Substitutions in a minibinder against a YqcG toxin domain protein

The target was the toxin YqcG C-terminal domain-containing protein from Brevibacillus gelatini.

Target sequence: MAHGSTVATQGAANFGRDAKDLYNHIVGGSSEGTGENVPTTLPNRELTLAEKKIYRRPSKFRKGVRDKAWDNAKGKDGLVRDPLTKKVMNKEEPWDMGHKPGYEFRKHQISAAERGISRKQFLDEHNNPDHYRPELPSSNRSHAGEDPSDLYFGP

Starting binder, 76 residues: QYADESSLSEETKKALLLRMFDVINGFHHASYAQVLEILKGQGYGRTEAQLSFLERNLEELDAEDVEEQGELEENQ

Predicted complex (target, then binder):
Amino acid sequence: MAHGSTVATQGAANFGRDAKDLYNHIVGGSSEGTGENVPTTLPNRELTLAEKKIYRRPSKFRKGVRDKAWDNAKGKDGLVRDPLTKKVMNKEEPWDMGHKPGYEFRKHQISAAERGISRKQFLDEHNNPDHYRPELPSSNRSHAGEDPSDLYFGP
Amino acid sequence: QYADESSLSEETKKALLLRMFDVINGFHHASYAQVLEILKGQGYGRTEAQLSFLERNLEELDAEDVEEQGELEENQ
């Protein structure tokens, strides 16, 4: 009888959350990277004009960042697949640096503004390949893979 | 008269450009050239002076990015 509720819980779970990551968040285990991997709830506000300038989207990524994001996305079969359609992607065809759910660019801007960081630190954070996954342009530009909550999982 | 775009101060015009850039790049990455083309399609830059203003200010933002980031990849 107890197994029914466990199965329902697992079946209702969206594959987007690793139980290990949730456990580390709850019990305050060691953070990877800067120790700031715990999700935060962002305020619903607009950036000021000064903040828009400081935290504007750069035109290009630093050398190696796109390659690292691609390599990180390879499955066990060595293939990179679009997260929305599951289609196999070709590195030599057009593809986008899609922000992972919870790492959306607009959320990064608000997080940066709330922390009052410099443009240099903002750019350092923006160039973290772990925040991205390769996406087909149609999938990325549909915004269908975005996390609609106010939670930010970076920097 | 003062609500006319041609009468706006340089600072006000720069602020408007930055707001439009933020809106455009809030949806997805757009190069400075792509931002320029979008703005022209919306009716900005109809005169040579207006176009020169857009080009100069977008190029300035791009140059600031180059200075801040070090070695950059070719874009997608």

Nothing was tested at the bench, so every structure and every effect on binding below is a model's prediction.

1. The first variant combined D22N, Y32H, E64F and E71F. In the starting binder, Asp22 formed salt bridges with the target's Lys52 and Arg106, Tyr32 rested on its Ser59, and Glu64 and Glu71 paired with its Arg56 and Lys63. The substitutions left a far weaker predicted binder, and the start remained the working design. The variant could not be placed reliably on the target. Removing three negative charges from a lysine- and arginine-rich contact surface was a plausible cause.

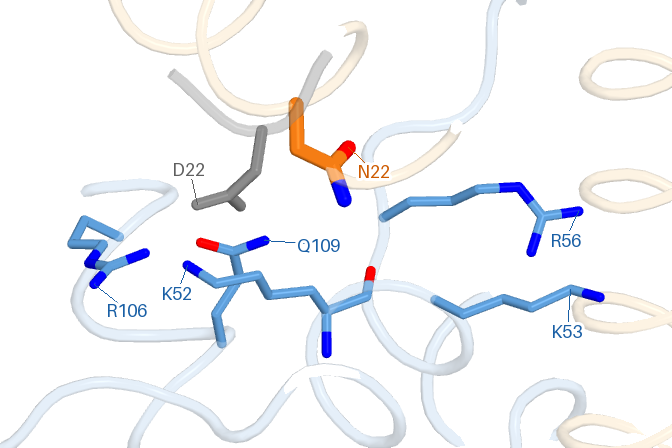
D22N laid onto the earlier pose near target Lys52, Arg106 and Gln109, with the old side chain gray, the new one orange and target residues blue. Only one of the repeated predictions is pictured each time, with dashes for its possible hydrogen bonds; the text goes by what most predictions agree on, which may be fewer bonds.

2. Next came D22S, L61P, E64H and Q76D. Besides the salt bridges of Asp22 and Glu64, these involved Leu61, which lay against target Arg56 in the binder's third helix, and Gln76, which grazed target Arg66 and Trp95. This form was predicted to grip the target far less tightly and was dropped. Again no dependable pose emerged. The same two acids were missing, and proline may also have disrupted the helix.

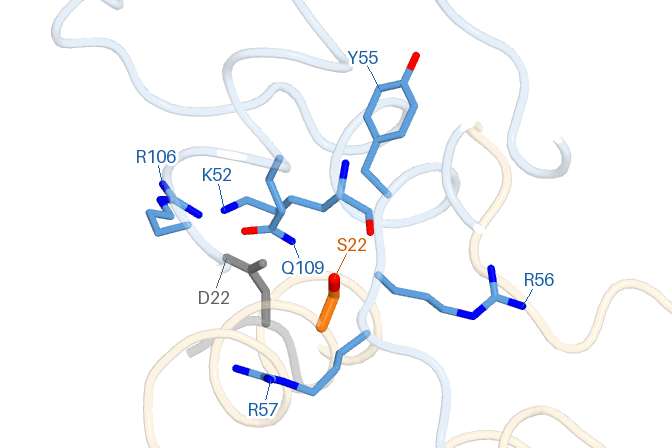
D22S laid onto the earlier pose near target Lys52, Arg106 and Gln109.

3. R19I was tried alone. Arg19, in the binder's first helix, only brushed target Leu49. The predicted binding verdict was greatly improved, and this became the working design. Ile19 made no lasting contact itself, but Phe21 now also lay against target Leu49, Lys52 and Lys53, while Asp22 lost its salt bridge to target Arg106. The benefit seemed indirect: shedding a positive charge near a basic surface may have let the helix settle differently.

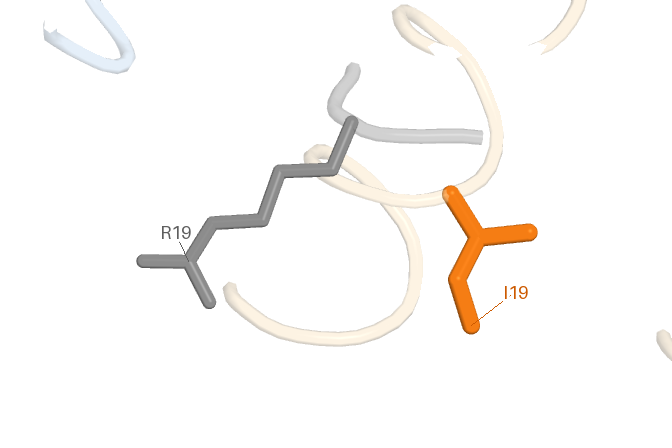
R19I, with the old binder laid onto the new pose and no target residue near enough to draw.

4. This variant carried A30G, Y32F, Q69P and L72I. Ala30 grazed target Ser59, Tyr32 hydrogen-bonded to target Arg56, and Leu72 lay on target Lys60 and Arg62. Gln69 hydrogen-bonded to the target's Lys60 backbone, Arg62 and Asn127. Predicted binding after the substitutions was reduced, and they were discarded. Phe32 and Pro69 kept no steady contacts, and Ile72 made only glancing ones. Losing the Gln69 network was a likely contributor, although no substitution was isolated.

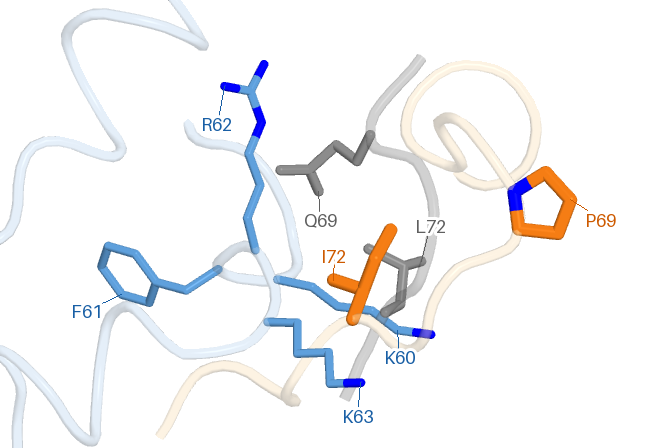
Q69P and L72I near target Lys60, Phe61, Arg62 and Lys63, with the old binder laid onto the new pose.

5. Q69N and E73D each shortened a side chain by one carbon. Gln69 held the network just described, while Glu73, in the binder's tail, bonded backbone to backbone with target Phe61 and formed a salt bridge with target Arg66. The pair left an about equally good binder in the prediction and was not kept. Asn69 preserved the hydrogen bonds, and Asp73 retained only the backbone bond. A shorter amide apparently sufficed at position 69.

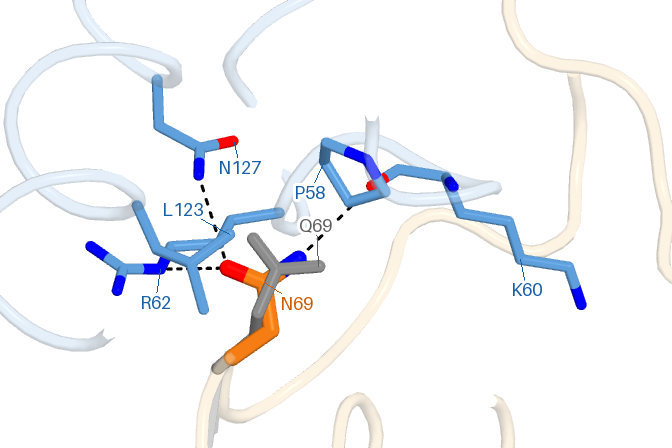
Q69N among target Pro58, Lys60, Arg62, Leu123 and Asn127.

6. L18E and E68Q altered Leu18, which touched target Leu49, and Glu68, which formed a salt bridge with target Arg119. This form was predicted to grip about as tightly, so the working design stood. Glu18 still touched Leu49 and gained a salt bridge to target Lys52, while Gln68 hydrogen-bonded to Arg119. One ion pair gained may have offset one lost.

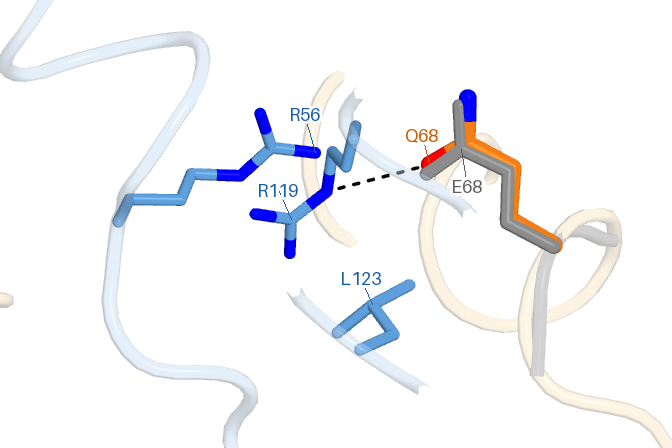
E68Q near target Arg56, Arg119 and Leu123.

7. H29Y, E68L, E74I and Q76R were made together. His29 lay on target Asp96 and Met97, Glu68 paired with target Arg119, Glu74 brushed target Lys60, and Gln76 bonded to the target's Ser59 backbone. The computed verdict on binding was steady, and none was carried forward. Tyr29 reproduced the histidine's contacts, while Ile74 and Arg76 found no stable partners. Leu68 lay against target Arg119, Lys120 and Leu123, suggesting that nonpolar contact could replace charge there.

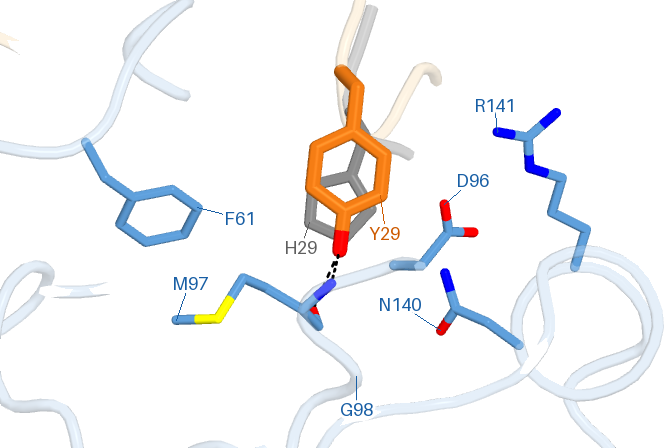
H29Y near target Phe61, Asp96 and Met97.

8. F21H was paired with A30I. Phe21 lay against the target's Leu49, Lys52, Lys53 and Arg56, whereas Ala30 only skimmed its Ser59. Predicted binding after these substitutions was sharply reduced, and both were dropped. The model gave no trustworthy pose. Polar histidine may have been a poor match for a patch of leucine and the carbon stems of basic side chains, though the added bulk at position 30 could also have mattered.

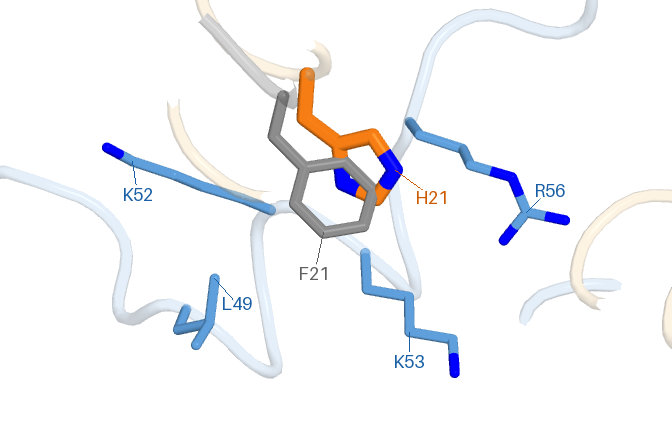
F21H laid onto the earlier pose near target Leu49, Lys52, Lys53 and Arg56.

9. F27V was combined with E73D. Phe27, in a binder loop, grazed target Arg57, and Glu73 engaged target Phe61 and Arg66. The substitutions left a stronger predicted binder, which became the working design. Val27 still only grazed Arg57. Asp73 kept the backbone bond and touched Arg66 without a salt bridge, and binder Asn75 and Gln76 also reached Arg66. The tail may have settled better, but E73D had brought no gain alongside Q69N, so the credit remained uncertain.

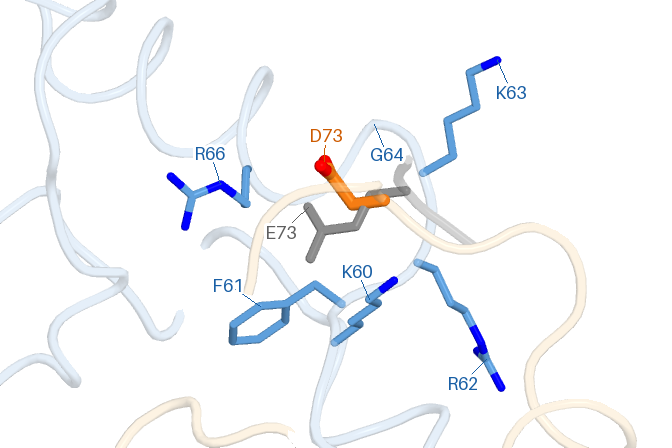
E73D beside the target stretch from Lys60 to Gly64, and Arg66.

10. This variant carried V27A, H29Q, D65P and Q69D. Val27 skimmed target Arg57, His29 now lay on target Phe61 and Asp96, Asp65 formed salt bridges with target Arg56 and Arg119, and Gln69 held its hydrogen bonds. This form was predicted to grip far less tightly and was set aside. Its placement was too uncertain to read contacts from. Proline at 65 removed a doubly paired acid and probably strained the helix, while aspartate at 69 could not donate side-chain hydrogen bonds as an amide does.

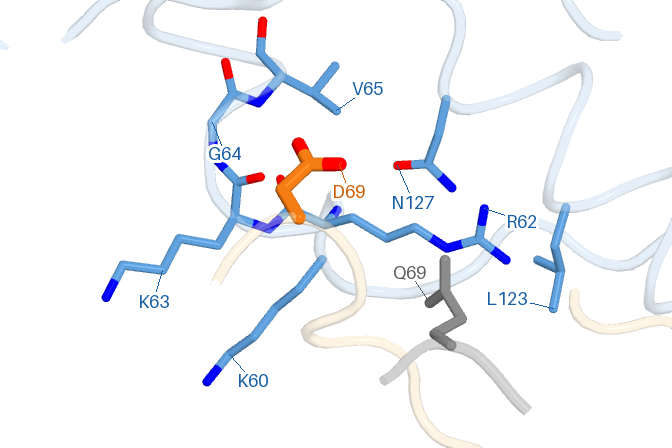
Q69D laid onto the earlier pose near target Lys60, Arg62, Leu123 and Asn127.

11. H29D and L72V changed the histidine lying on target Phe61 and Asp96 and the leucine lying on target Lys60 and Arg62. The predicted binding verdict was steady, and the working design was retained. Asp29 sat close to the like charge of Asp96, and Val72 touched Lys60 and Phe61. Any repulsion was apparently small or compensated, perhaps by a new hydrogen bond from binder Gln69 to Arg62.

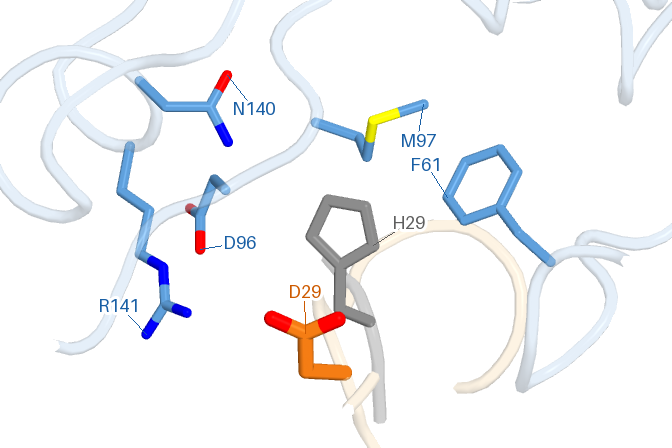
H29D near target Phe61, Asp96 and Arg141.

12. I24F, H29K, E64M and E71S followed. Ile24 brushed target Arg56 and Arg57, His29 touched target Phe61 and Asp96, and the two glutamates paired with target Arg56 and Lys63. Modelled binding after the substitutions was reduced, and they were not kept. Phe24 met Arg56, Lys29 bonded to the Arg57 backbone, Met64 touched target Lys53, and Ser71 kept a backbone bond to Lys63. Both original salt bridges disappeared, although binder Glu68 picked up Arg56. Removing two acids while adding a lysine probably suited this basic surface poorly.

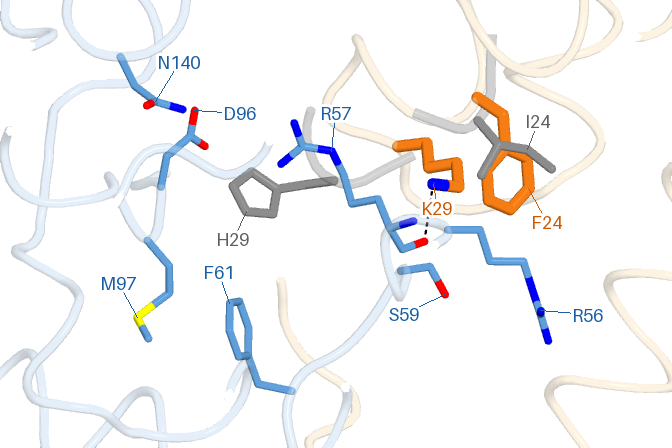
H29K and I24F near target Arg56, Arg57, Phe61 and Asp96.

13. L17V, F21V, V27M and D73W were tried together. Leu17 touched target Leu49, Phe21 spanned the patch from there to Arg56, Val27 grazed target Arg57, and Asp73 bonded to the target's Phe61 backbone. The set left a weaker predicted binder and was discarded. Val17 kept its contact and Met27 gained a backbone bond to Arg57, but Val21 reached only target Lys52 and Lys53. Trp73 lost its backbone bond, and binder Gln69 and Glu71 lost hydrogen bonds too. Valine may have underfilled the patch while tryptophan displaced the tail.

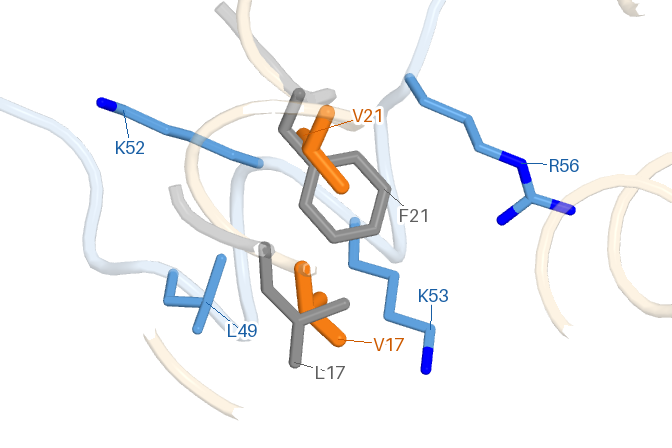
F21V and L17V near target Leu49, Lys52, Lys53 and Arg56.

14. E71P stood alone. Glu71, just beyond the binder's third helix, held target Lys63 through a salt bridge and a backbone hydrogen bond. The proline form was predicted to grip about as tightly and was not adopted. Pro71 kept the backbone bond and still lay against Lys63. The salt bridge therefore looked dispensable, and this loop position tolerated proline.

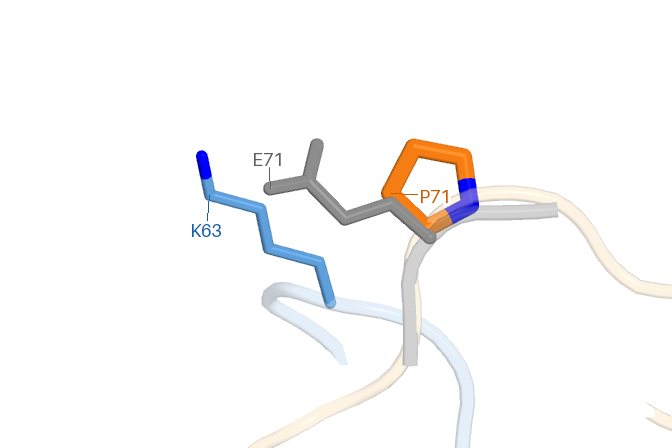
E71P beside target Lys63.

15. V27A was also tried singly, at the valine that just brushed target Arg57. The computed binding verdict was worsened, so Val27 stayed. Ala27 gained a backbone bond to target His143, but contacts shifted along the first helix: Leu17 and Phe21 left target Leu49, while Ile19 reached it. Valine may have helped position that helix, though its own slight contact did not explain the result.

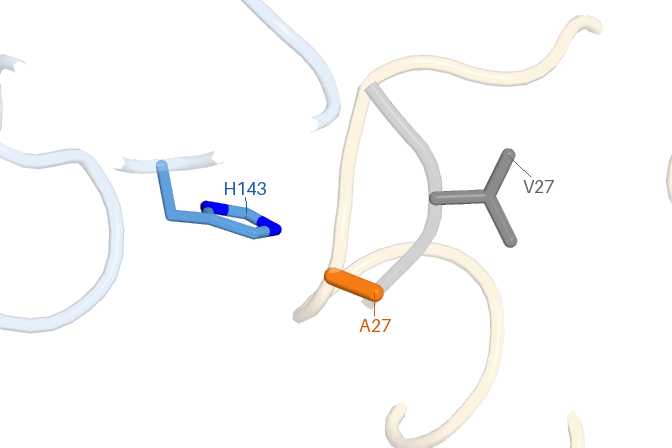
V27A near target His143, with the old binder laid onto the new pose.

16. E68D and L72V shortened the glutamate paired with target Arg119 and the leucine on target Lys60 and Arg62. Predicted binding afterwards was essentially unchanged, and the working design stood. Asp68 lost Arg119 but bonded to Arg62 through its backbone, and Val72 again touched Lys60 and target Phe61. As with glutamine and leucine at 68, the salt bridge appeared replaceable.

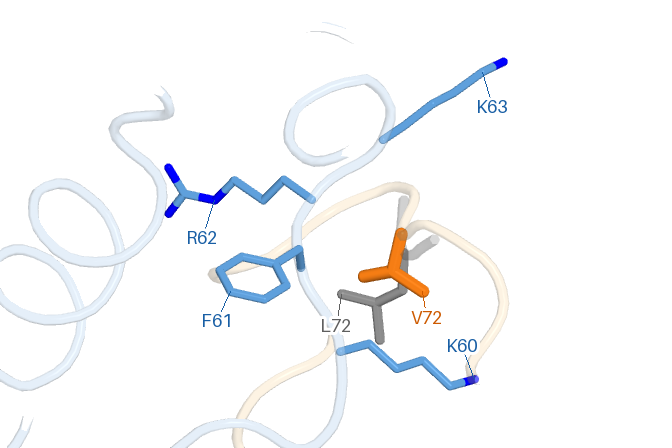
L72V near target Lys60, Phe61, Arg62 and Lys63.

17. This variant combined F21L, H29N, Y32G and L72V. Phe21 covered the target's Leu49 to Arg56 patch, His29 touched its Phe61 and Asp96, Tyr32 hydrogen-bonded to its Arg56, and Leu72 lay on its Lys60 and Arg62. The substitutions left a stronger predicted binder and were all carried forward. Leu21 retained Lys52, Lys53 and Arg56, while binder Lys14 reached Leu49. Asn29 hydrogen-bonded to Asp96, Gly32 had no steady contact, and Val72 touched Lys60 and Phe61. Leucine's reach and the new hydrogen bond may have helped, but no substitution could be credited alone.

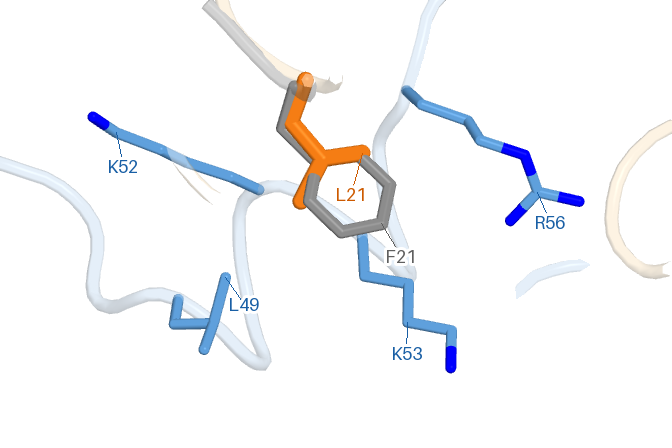
F21L against target Leu49, Lys52, Lys53 and Arg56.

Variant 17 was the best design overall, with a confidently modelled interface and far better predicted binding than the start. It carried R19I, F21L, F27V, H29N, Y32G, L72V and E73D.

Final sequence: QYADESSLSEETKKALLLIMLDVINGVHNASGAQVLEILKGQGYGRTEAQLSFLERNLEELDAEDVEEQGEVDENQ

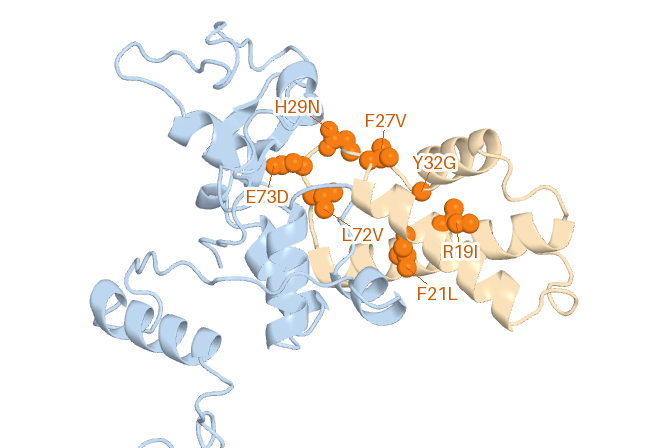
The final complex, with the target pale blue, the binder pale orange and side chains that differ from the start as orange spheres.

The predictions favored an acidic binder face with well-placed nonpolar groups against this basic target. In the first helix, they favored leucine or phenylalanine at 21 against target Lys52, Lys53 and Arg56, and isoleucine over arginine at 19. The best designs kept Asp22 for target Lys52, Glu64 and Asp65 for target Arg56 and Arg119, and an amide at 69 for the target's Lys60 backbone and Asn127. Valine was preferred to alanine at 27, and asparagine at 29 suited target Asp96. The tail held target Phe61 and Lys63 through backbone bonds from positions 73 and 71, with aspartate or glutamate serving at 73. Charge at 68 and 71 appeared optional.

The predictions disfavored variants that removed several interface acids at once, put proline at 61, 65 or 69, placed histidine or valine at 21, or put tryptophan at 73. Each of those warnings came from combined substitutions, so the individual culprits remained inferences.